Changing a small helical binder against ArsR

The target is the regulatory protein ArsR from Fluviicola, or possibly one domain of it. The site lies mostly on its helices, with nonpolar side chains bordered by polar and charged ones. The binder has 70 residues and meets the site with two helices.

Target sequence: MGSTKKEQYTRIQLDYAGYTKALGHPARISIVEYLNHYPRGKCREFVRLTKLSRSTISQHLNELINAGVVFERYDDWSNDHYYFLNPRARDLFIEIAQIFCNCQPMT

Starting binder: SNEEKLKQLQELADGFKEFKEGFKEYMKQFREKGSKGLSAEEREKEHEEFYELIQKMYDKILEMIAKLKS

Predicted complex (target, then binder):
């Protein structure tokens, strides 16, 4: 039998486990939802959005970055970092819904 | 092997469980902020529909784990 389907399934499971775990906190969900509507965000915007300390937001951003959900880039103009979504993270939720439930995700 | 598949499915189930619980708390916090109006109501409905999708996916993963153990 074809191992190709089994190998594809395994790769999807590995990617999703990291992404879903990283979204296991309301602050991190809030950051991701903000970035879904605004293509770039800064730490101060996430502080304002969540009412959490800058150090707490930095920890959440590190969790999202380490999981590959969010990317960080330096902006020479502002001499500061900005953050944006990994488009693959959004696509993986669509893929898993199609594979497991034969459903389309809402939103 | 079935042992490797089971381990990976259990890791995925753990991730979805954490996501499901985090999203439930997110929905609670969204409602508690007191936002009103049609836009807020539409977003709450979208949140509830998305939560149901997360639950359905989680349940399916648990079903697959159960089949591998049988």
């Amino acid at each position: 039998m074809g191992s190709t389907k089994k190998e594809q399934y395994t790769r999807i499971q590995l990617d999703y486990a990291g992404y879903t775990k990283a979204l296991g906190h309301p602050a991190r969900i809030s950051i991701v939802e903000y970035l879904n509507h605004y293509p770039r965000g800064k730490c101060r915007e996430f502080v304002r959005l969540t009412k959490l300390s800058r150090s707490t937001i930095s920890q959440h951003l590190n969790e999202l970055i380490n999981a590959g959900v969010v990317f960080e880039r330096y902006d020479d103009w502002s001499n500061d970092h900005y953050y944006f979504l990994n488009p693959r993270a959004r696509d993986l939720f669509i893929e898993i819904a199609q594979i497991f439930c034969n459903c389309q995700p809402m939103t | 092997s079935n042992e490797e598949k089971l381990k990976q499915l259990q890791e995925l189930a753990d991730g979805f469980k954490e996501f499901k619980e985090g999203f439930k708390e997110y929905m609670k916090q969204f409602r508690e902020k007191g936002s009103k109006g049609l836009s807020a109501e539409e977003r709450e409905k979208e949140h509830e529909e998305f939560y149901e999708l997360i639950q359905k996916m989680y349940d399916k993963i648990l079903e697959m784990i159960a089949k591998l153990k049988s």

Every structure and every shift in binding here comes from calculation, not experiment. Each candidate changes the binder and is compared with the baseline, the best design so far.

What happens with leucine 12 to histidine, phenylalanine 16 to glutamine and phenylalanine 19 to isoleucine, all in the first helix? On the target, the leucine touches Tyr16, Ile96 and Phe100, the first phenylalanine Thr20 and Ile96, and the second Thr20, Leu23, Ile29 and Phe93.

Prediction: The candidate ranks far worse, with no reliable pose. Making two nonpolar contacts polar while shrinking a third probably costs too much packing.

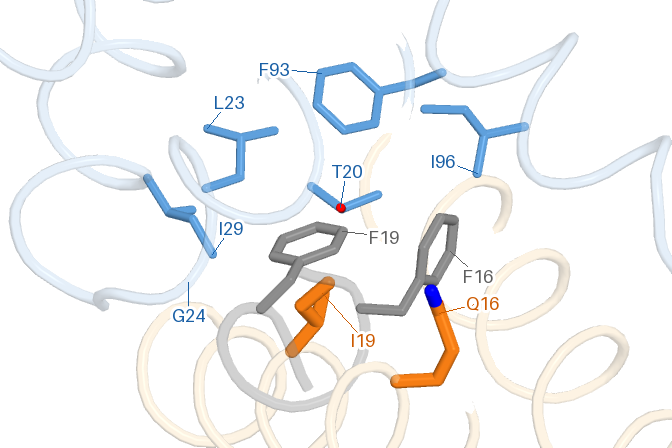
Phenylalanine 19 to isoleucine and phenylalanine 16 to glutamine near target Leu23, Ile29 and Ile96, with old side chains gray, new ones orange and target residues blue. Each close-up shows one of several predicted models, with close polar atoms joined by dashes; the text counts only contacts that most of the models share.

How about glutamate 11 to aspartate with phenylalanine 16 to methionine? The glutamate grazes target Ala17, while the phenylalanine meets target Thr20 and Ile96.

Prediction: The pair outperforms in silico and becomes the baseline. Binder Met16 keeps target Thr20 but leaves Ile96, and binder Phe50 reaches target Phe93. Flexible methionine may let the helices settle, though neither change is tested alone.

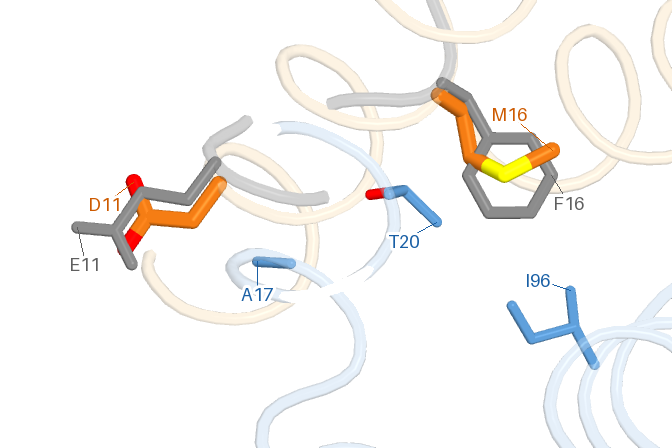
Phenylalanine 16 to methionine and glutamate 11 to aspartate, with target Ala17, Thr20 and Ile96.

What of phenylalanine 19 to leucine, glutamate 25 to tryptophan and leucine 68 to glutamine? The phenylalanine lies against target Thr20, Leu23, Ile29 and Phe93, the glutamate against Pro26, and the leucine has no lasting partner.

Prediction: The calculation strongly disfavors them. Of those partners, binder Leu19 retains only target Leu23, suggesting it cannot span the patch the ring covers.

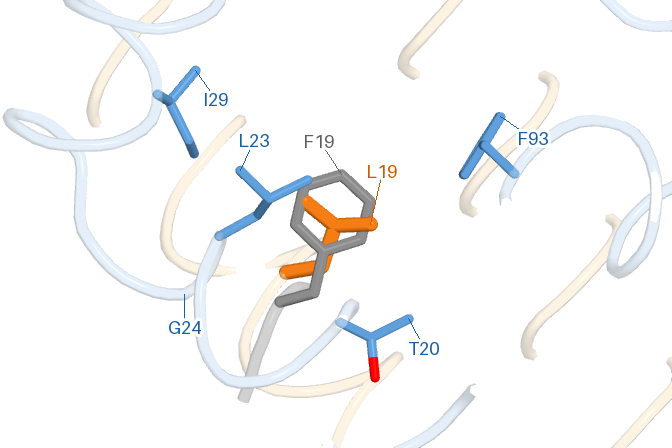
Phenylalanine 19 to leucine among target Thr20, Leu23, Ile29 and Phe93.

Suppose we take lysine 5 to valine, aspartate 11 to tryptophan and arginine 43 to asparagine? The lysine has no steady partner, the aspartate brushes target Ala17, and the arginine, in the second helix, forms a salt bridge with target Glu33.

Prediction: This ranks much worse. Short, neutral asparagine loses the bridge, a plausible cause, and the tryptophan adds little contact. Binder Tyr26 also loses its hydrogen bond to target Glu33.

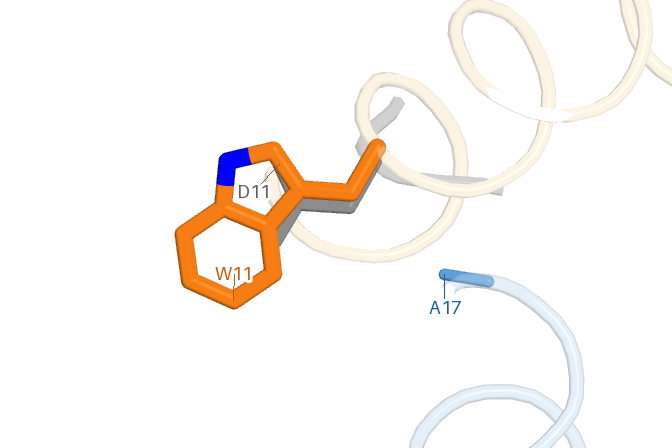
Aspartate 11 to tryptophan beside target Ala17.

What follows from aspartate 14 to glutamate, tyrosine 26 to phenylalanine and lysine 56 to leucine? The aspartate has no regular contact. The tyrosine rests on target Pro26, Ile29 and Ser30 and hydrogen-bonds to Glu33, and the lysine touches target Cys101.

Prediction: The calculation favors the set, which is carried forward. The longer binder Glu14 forms a salt bridge with target Lys21. Binder Phe26 keeps the ring's packing, while binder His47 now hydrogen-bonds to target Glu33, perhaps compensating for the missing hydroxyl.

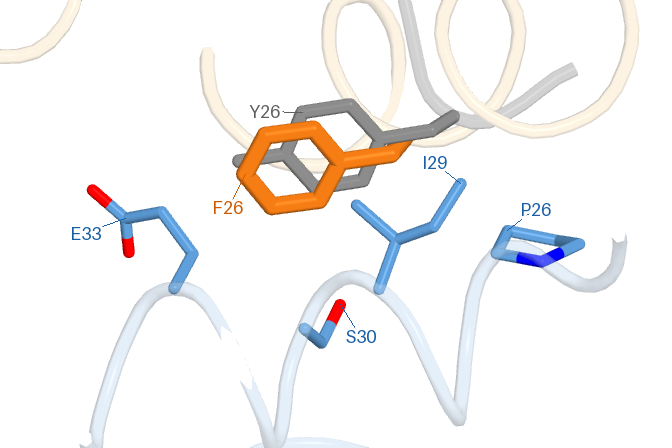
Tyrosine 26 to phenylalanine, with target Pro26, Ile29, Ser30 and Glu33.

And glutamate 14 to aspartate, glycine 15 to aspartate and phenylalanine 26 to tyrosine? The glutamate pairs with target Lys21, the glycine skims Thr20 and Lys21, and the ring covers Pro26, Ile29, Ser30 and Glu33.

Prediction: The candidate underperforms badly in silico and has no trustworthy pose. Two changes restore previously tolerated residues, so suspicion falls on position 15, where the helix may pass too close to the target for a side chain.

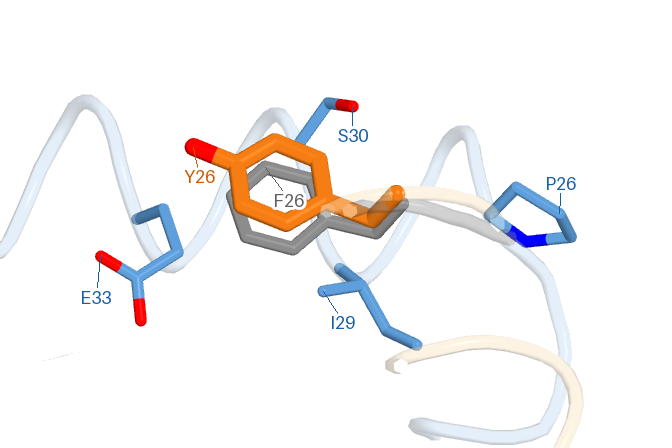
Phenylalanine 26 to tyrosine, with target Pro26, Ile29, Ser30 and Glu33.

Where do leucine 9 to phenylalanine, leucine 12 to lysine and lysine 60 to aspartate lead? All three original residues touch target Phe100, and binder Leu12 also meets target Tyr16.

Prediction: They rank far worse, and the placement becomes uncertain. A charge at 12 probably suits this aromatic surface poorly, and aspartate lacks lysine's long carbon chain for packing.

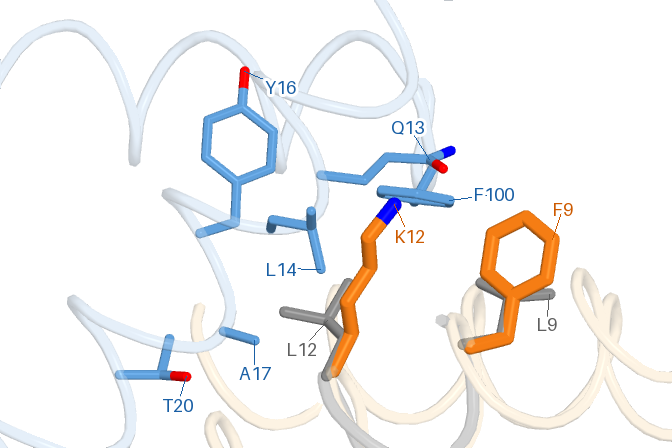
Leucine 12 to lysine and leucine 9 to phenylalanine, overlaid on the earlier pose near target Tyr16 and Phe100.

How do leucine 12 to histidine, arginine 43 to phenylalanine and leucine 56 to glutamate fare? The first leucine meets target Tyr16 and Phe100, the arginine Glu33 and His37, and the second leucine grazes Cys101 and Cys103.

Prediction: They are heavily disfavored by the calculation, leaving no dependable pose. A more polar residue at 12 and the removal of the arginine's charge could each contribute.

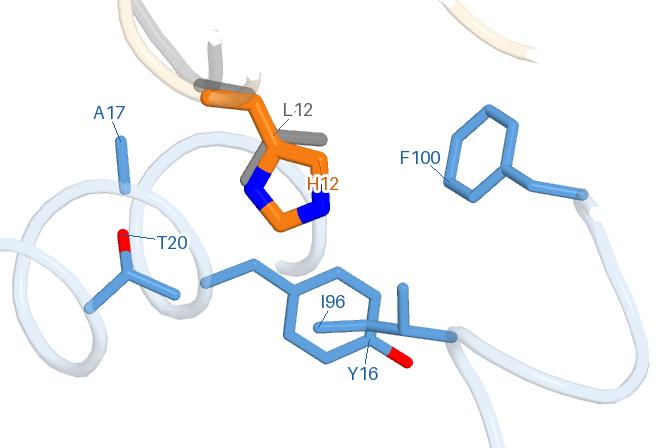
Leucine 12 to histidine, overlaid on the earlier pose near target Tyr16, Ile96 and Phe100.

What about leucine 56 to tyrosine with methionine 64 to leucine, both in the second helix? The leucine brushes target Cys101 and Cys103, and the methionine leans on target Phe100.

Prediction: The pair ranks far worse, with no convincing pose. The known contacts do not explain so large a loss.

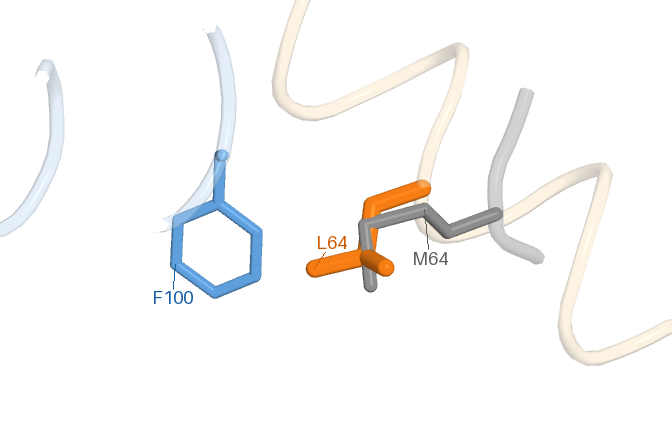
Methionine 64 to leucine, overlaid on the earlier pose beside target Phe100.

What comes of glutamate 18 to methionine and methionine 57 to isoleucine? The glutamate only skirts target Lys21 and Gly24, while the methionine sits against target Ile96, Ala97 and Cys101.

Prediction: This ranks better and is the new baseline. Binder Ile57 keeps those partners and adds target Phe93, while binder Met18 stays marginal. The branched side chain may fill this nonpolar surface more snugly, though the credit cannot be divided.

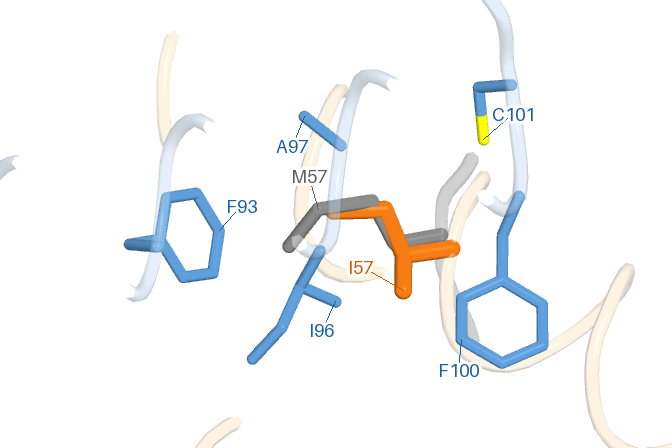
Methionine 57 to isoleucine among target Phe93, Ile96, Ala97, Phe100 and Cys101.

How does phenylalanine 26 to tyrosine do alongside phenylalanine 50 to methionine? The first ring covers target Pro26, Ile29, Ser30 and Glu33, and the second touches target Phe93.

Prediction: The ranking is essentially unchanged, so the baseline stays. Binder Met50 keeps target Phe93, but neither binder Tyr26 nor His47 hydrogen-bonds to target Glu33. The hydroxyl brings no evident benefit.

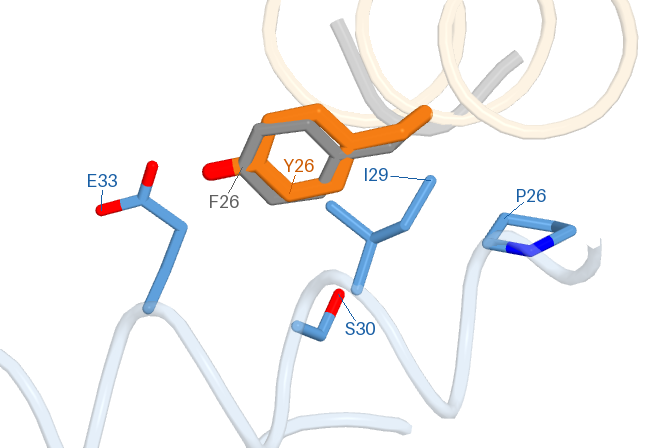
Phenylalanine 26 to tyrosine beside target Pro26, Ile29, Ser30 and Glu33.

What if phenylalanine 50 to methionine comes with phenylalanine 23 to tyrosine and lysine 33 to glutamine? The rings touch target Phe93 and Ile29 respectively, and the lysine hydrogen-bonds to the backbone of target Leu49.

Prediction: The candidate outperforms in silico, and all three changes are kept. Both ring replacements hold their partners, binder Gln33 only brushes target Leu49, and binder Ile57 gains target Phe100. That gain also appears in the previous, neutral candidate, so the contacts leave the improvement unexplained.

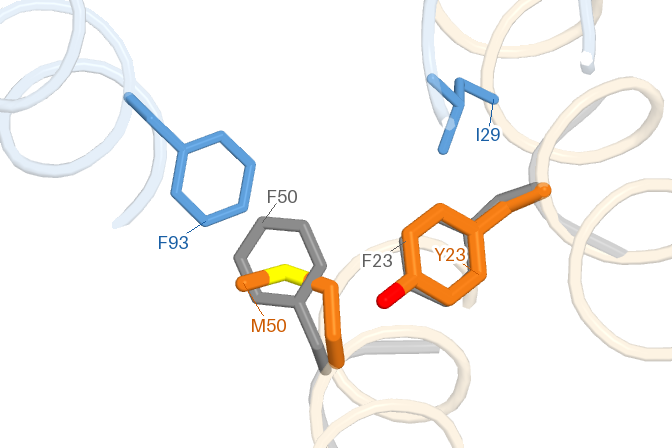
Phenylalanine 50 to methionine and phenylalanine 23 to tyrosine, with target Ile29 and Phe93.

What do leucine 12 to glutamate and glutamate 14 to aspartate do? The leucine lies on target Tyr16 and Phe100, while the glutamate by now has no steady partner.

Prediction: They rank much worse, without a credible pose. Aspartate 14 is tolerated in earlier baselines, so a charge against those rings is the likelier cause, consistent with the histidine and lysine candidates.

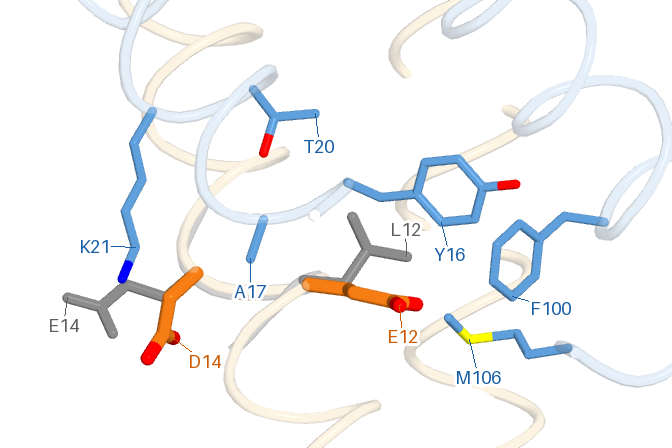
Leucine 12 to glutamate and glutamate 14 to aspartate, overlaid on the earlier pose near target Tyr16, Lys21 and Phe100.

How about phenylalanine 19 to isoleucine with leucine 56 to tryptophan? The phenylalanine touches target Leu23, Ile29 and Phe93, and the leucine target Cys101.

Prediction: The pair is disfavored by the calculation. Binder Ile19 gains target Thr20 but loses Ile29, again suggesting insufficient reach. The tryptophan meets target Ala97 and Phe100, possibly displacing binder Ile57, which loses the latter.

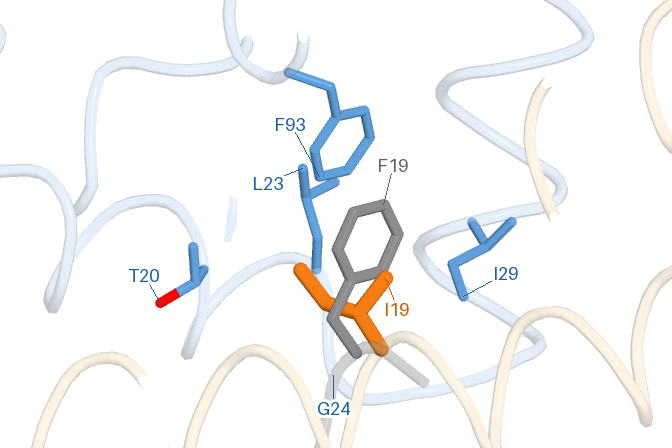
Phenylalanine 19 to isoleucine among target Thr20, Leu23, Ile29 and Phe93.

What happens with leucine 9 to glutamate and glycine 22 to methionine? The leucine rests on target Phe100, and the glycine just grazes target Pro26 and Ile29.

Prediction: The candidate underperforms severely in silico, with no settled pose. Charge beside the ring, or bulk where the helix runs close, could be responsible.

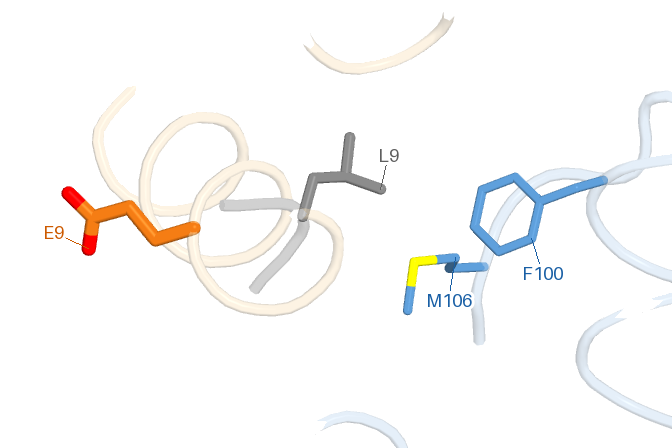
Leucine 9 to glutamate, overlaid on the earlier pose near target Phe100 and Met106.

And glycine 15 to tyrosine, histidine 47 to tyrosine and isoleucine 57 to tryptophan? The glycine skims target Ala17, Thr20 and Lys21, the histidine hydrogen-bonds to Glu33, and the isoleucine touches Phe93, Ile96, Ala97, Phe100 and Cys101.

Prediction: These rank far worse, and no reliable pose emerges. All three add bulk, which probably crowds the interface.

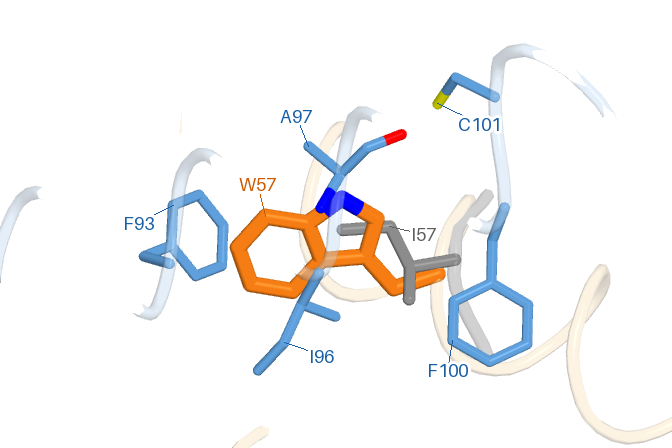
Isoleucine 57 to tryptophan, overlaid on the earlier pose among target Phe93, Ile96, Ala97, Phe100 and Cys101.

The best design overall is the baseline that gains Tyr23, Gln33 and Met50. It ranks far better than the start, and its interface is predicted with confidence.

Final binder: SNEEKLKQLQDLAEGMKMFKEGYKEFMKQFREQGSKGLSAEEREKEHEEMYELIQLIYDKILEMIAKLKS

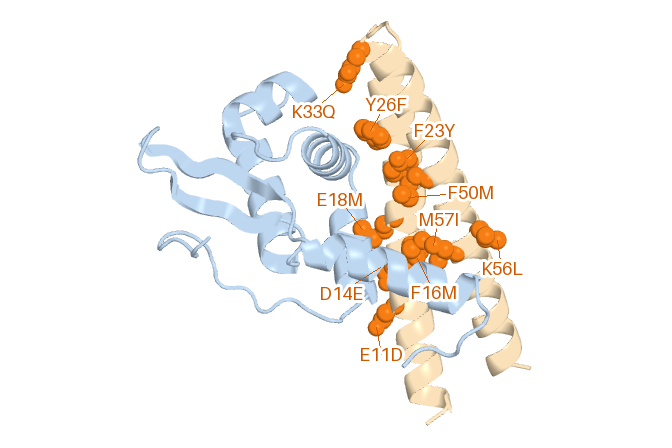
The final complex, target pale blue and binder pale orange, with side chains that differ from the start as orange spheres.

What does this target want? The predictions favor a nonpolar core: binder Leu9, Leu12, Ile57, Ile61 and Met64, with the chain of Lys60, gather around target Phe100, while binder Met50 and Leu53 cover target Phe93. They favor phenylalanine at binder position 19, spanning target Leu23, Ile29 and Phe93, and aromatic rings at 23 and 26 over target Ile29. At the polar edge, they favor binder Arg43 and His47 facing target Glu33.

They argue against polar or charged residues at binder position 12, smaller side chains at 19 and losing the charge at 43. More tentatively, they disfavor replacing the glycines at 15 and 22 or putting large rings at 56 and 57. Since the changes come in groups, each of these preferences is an inference.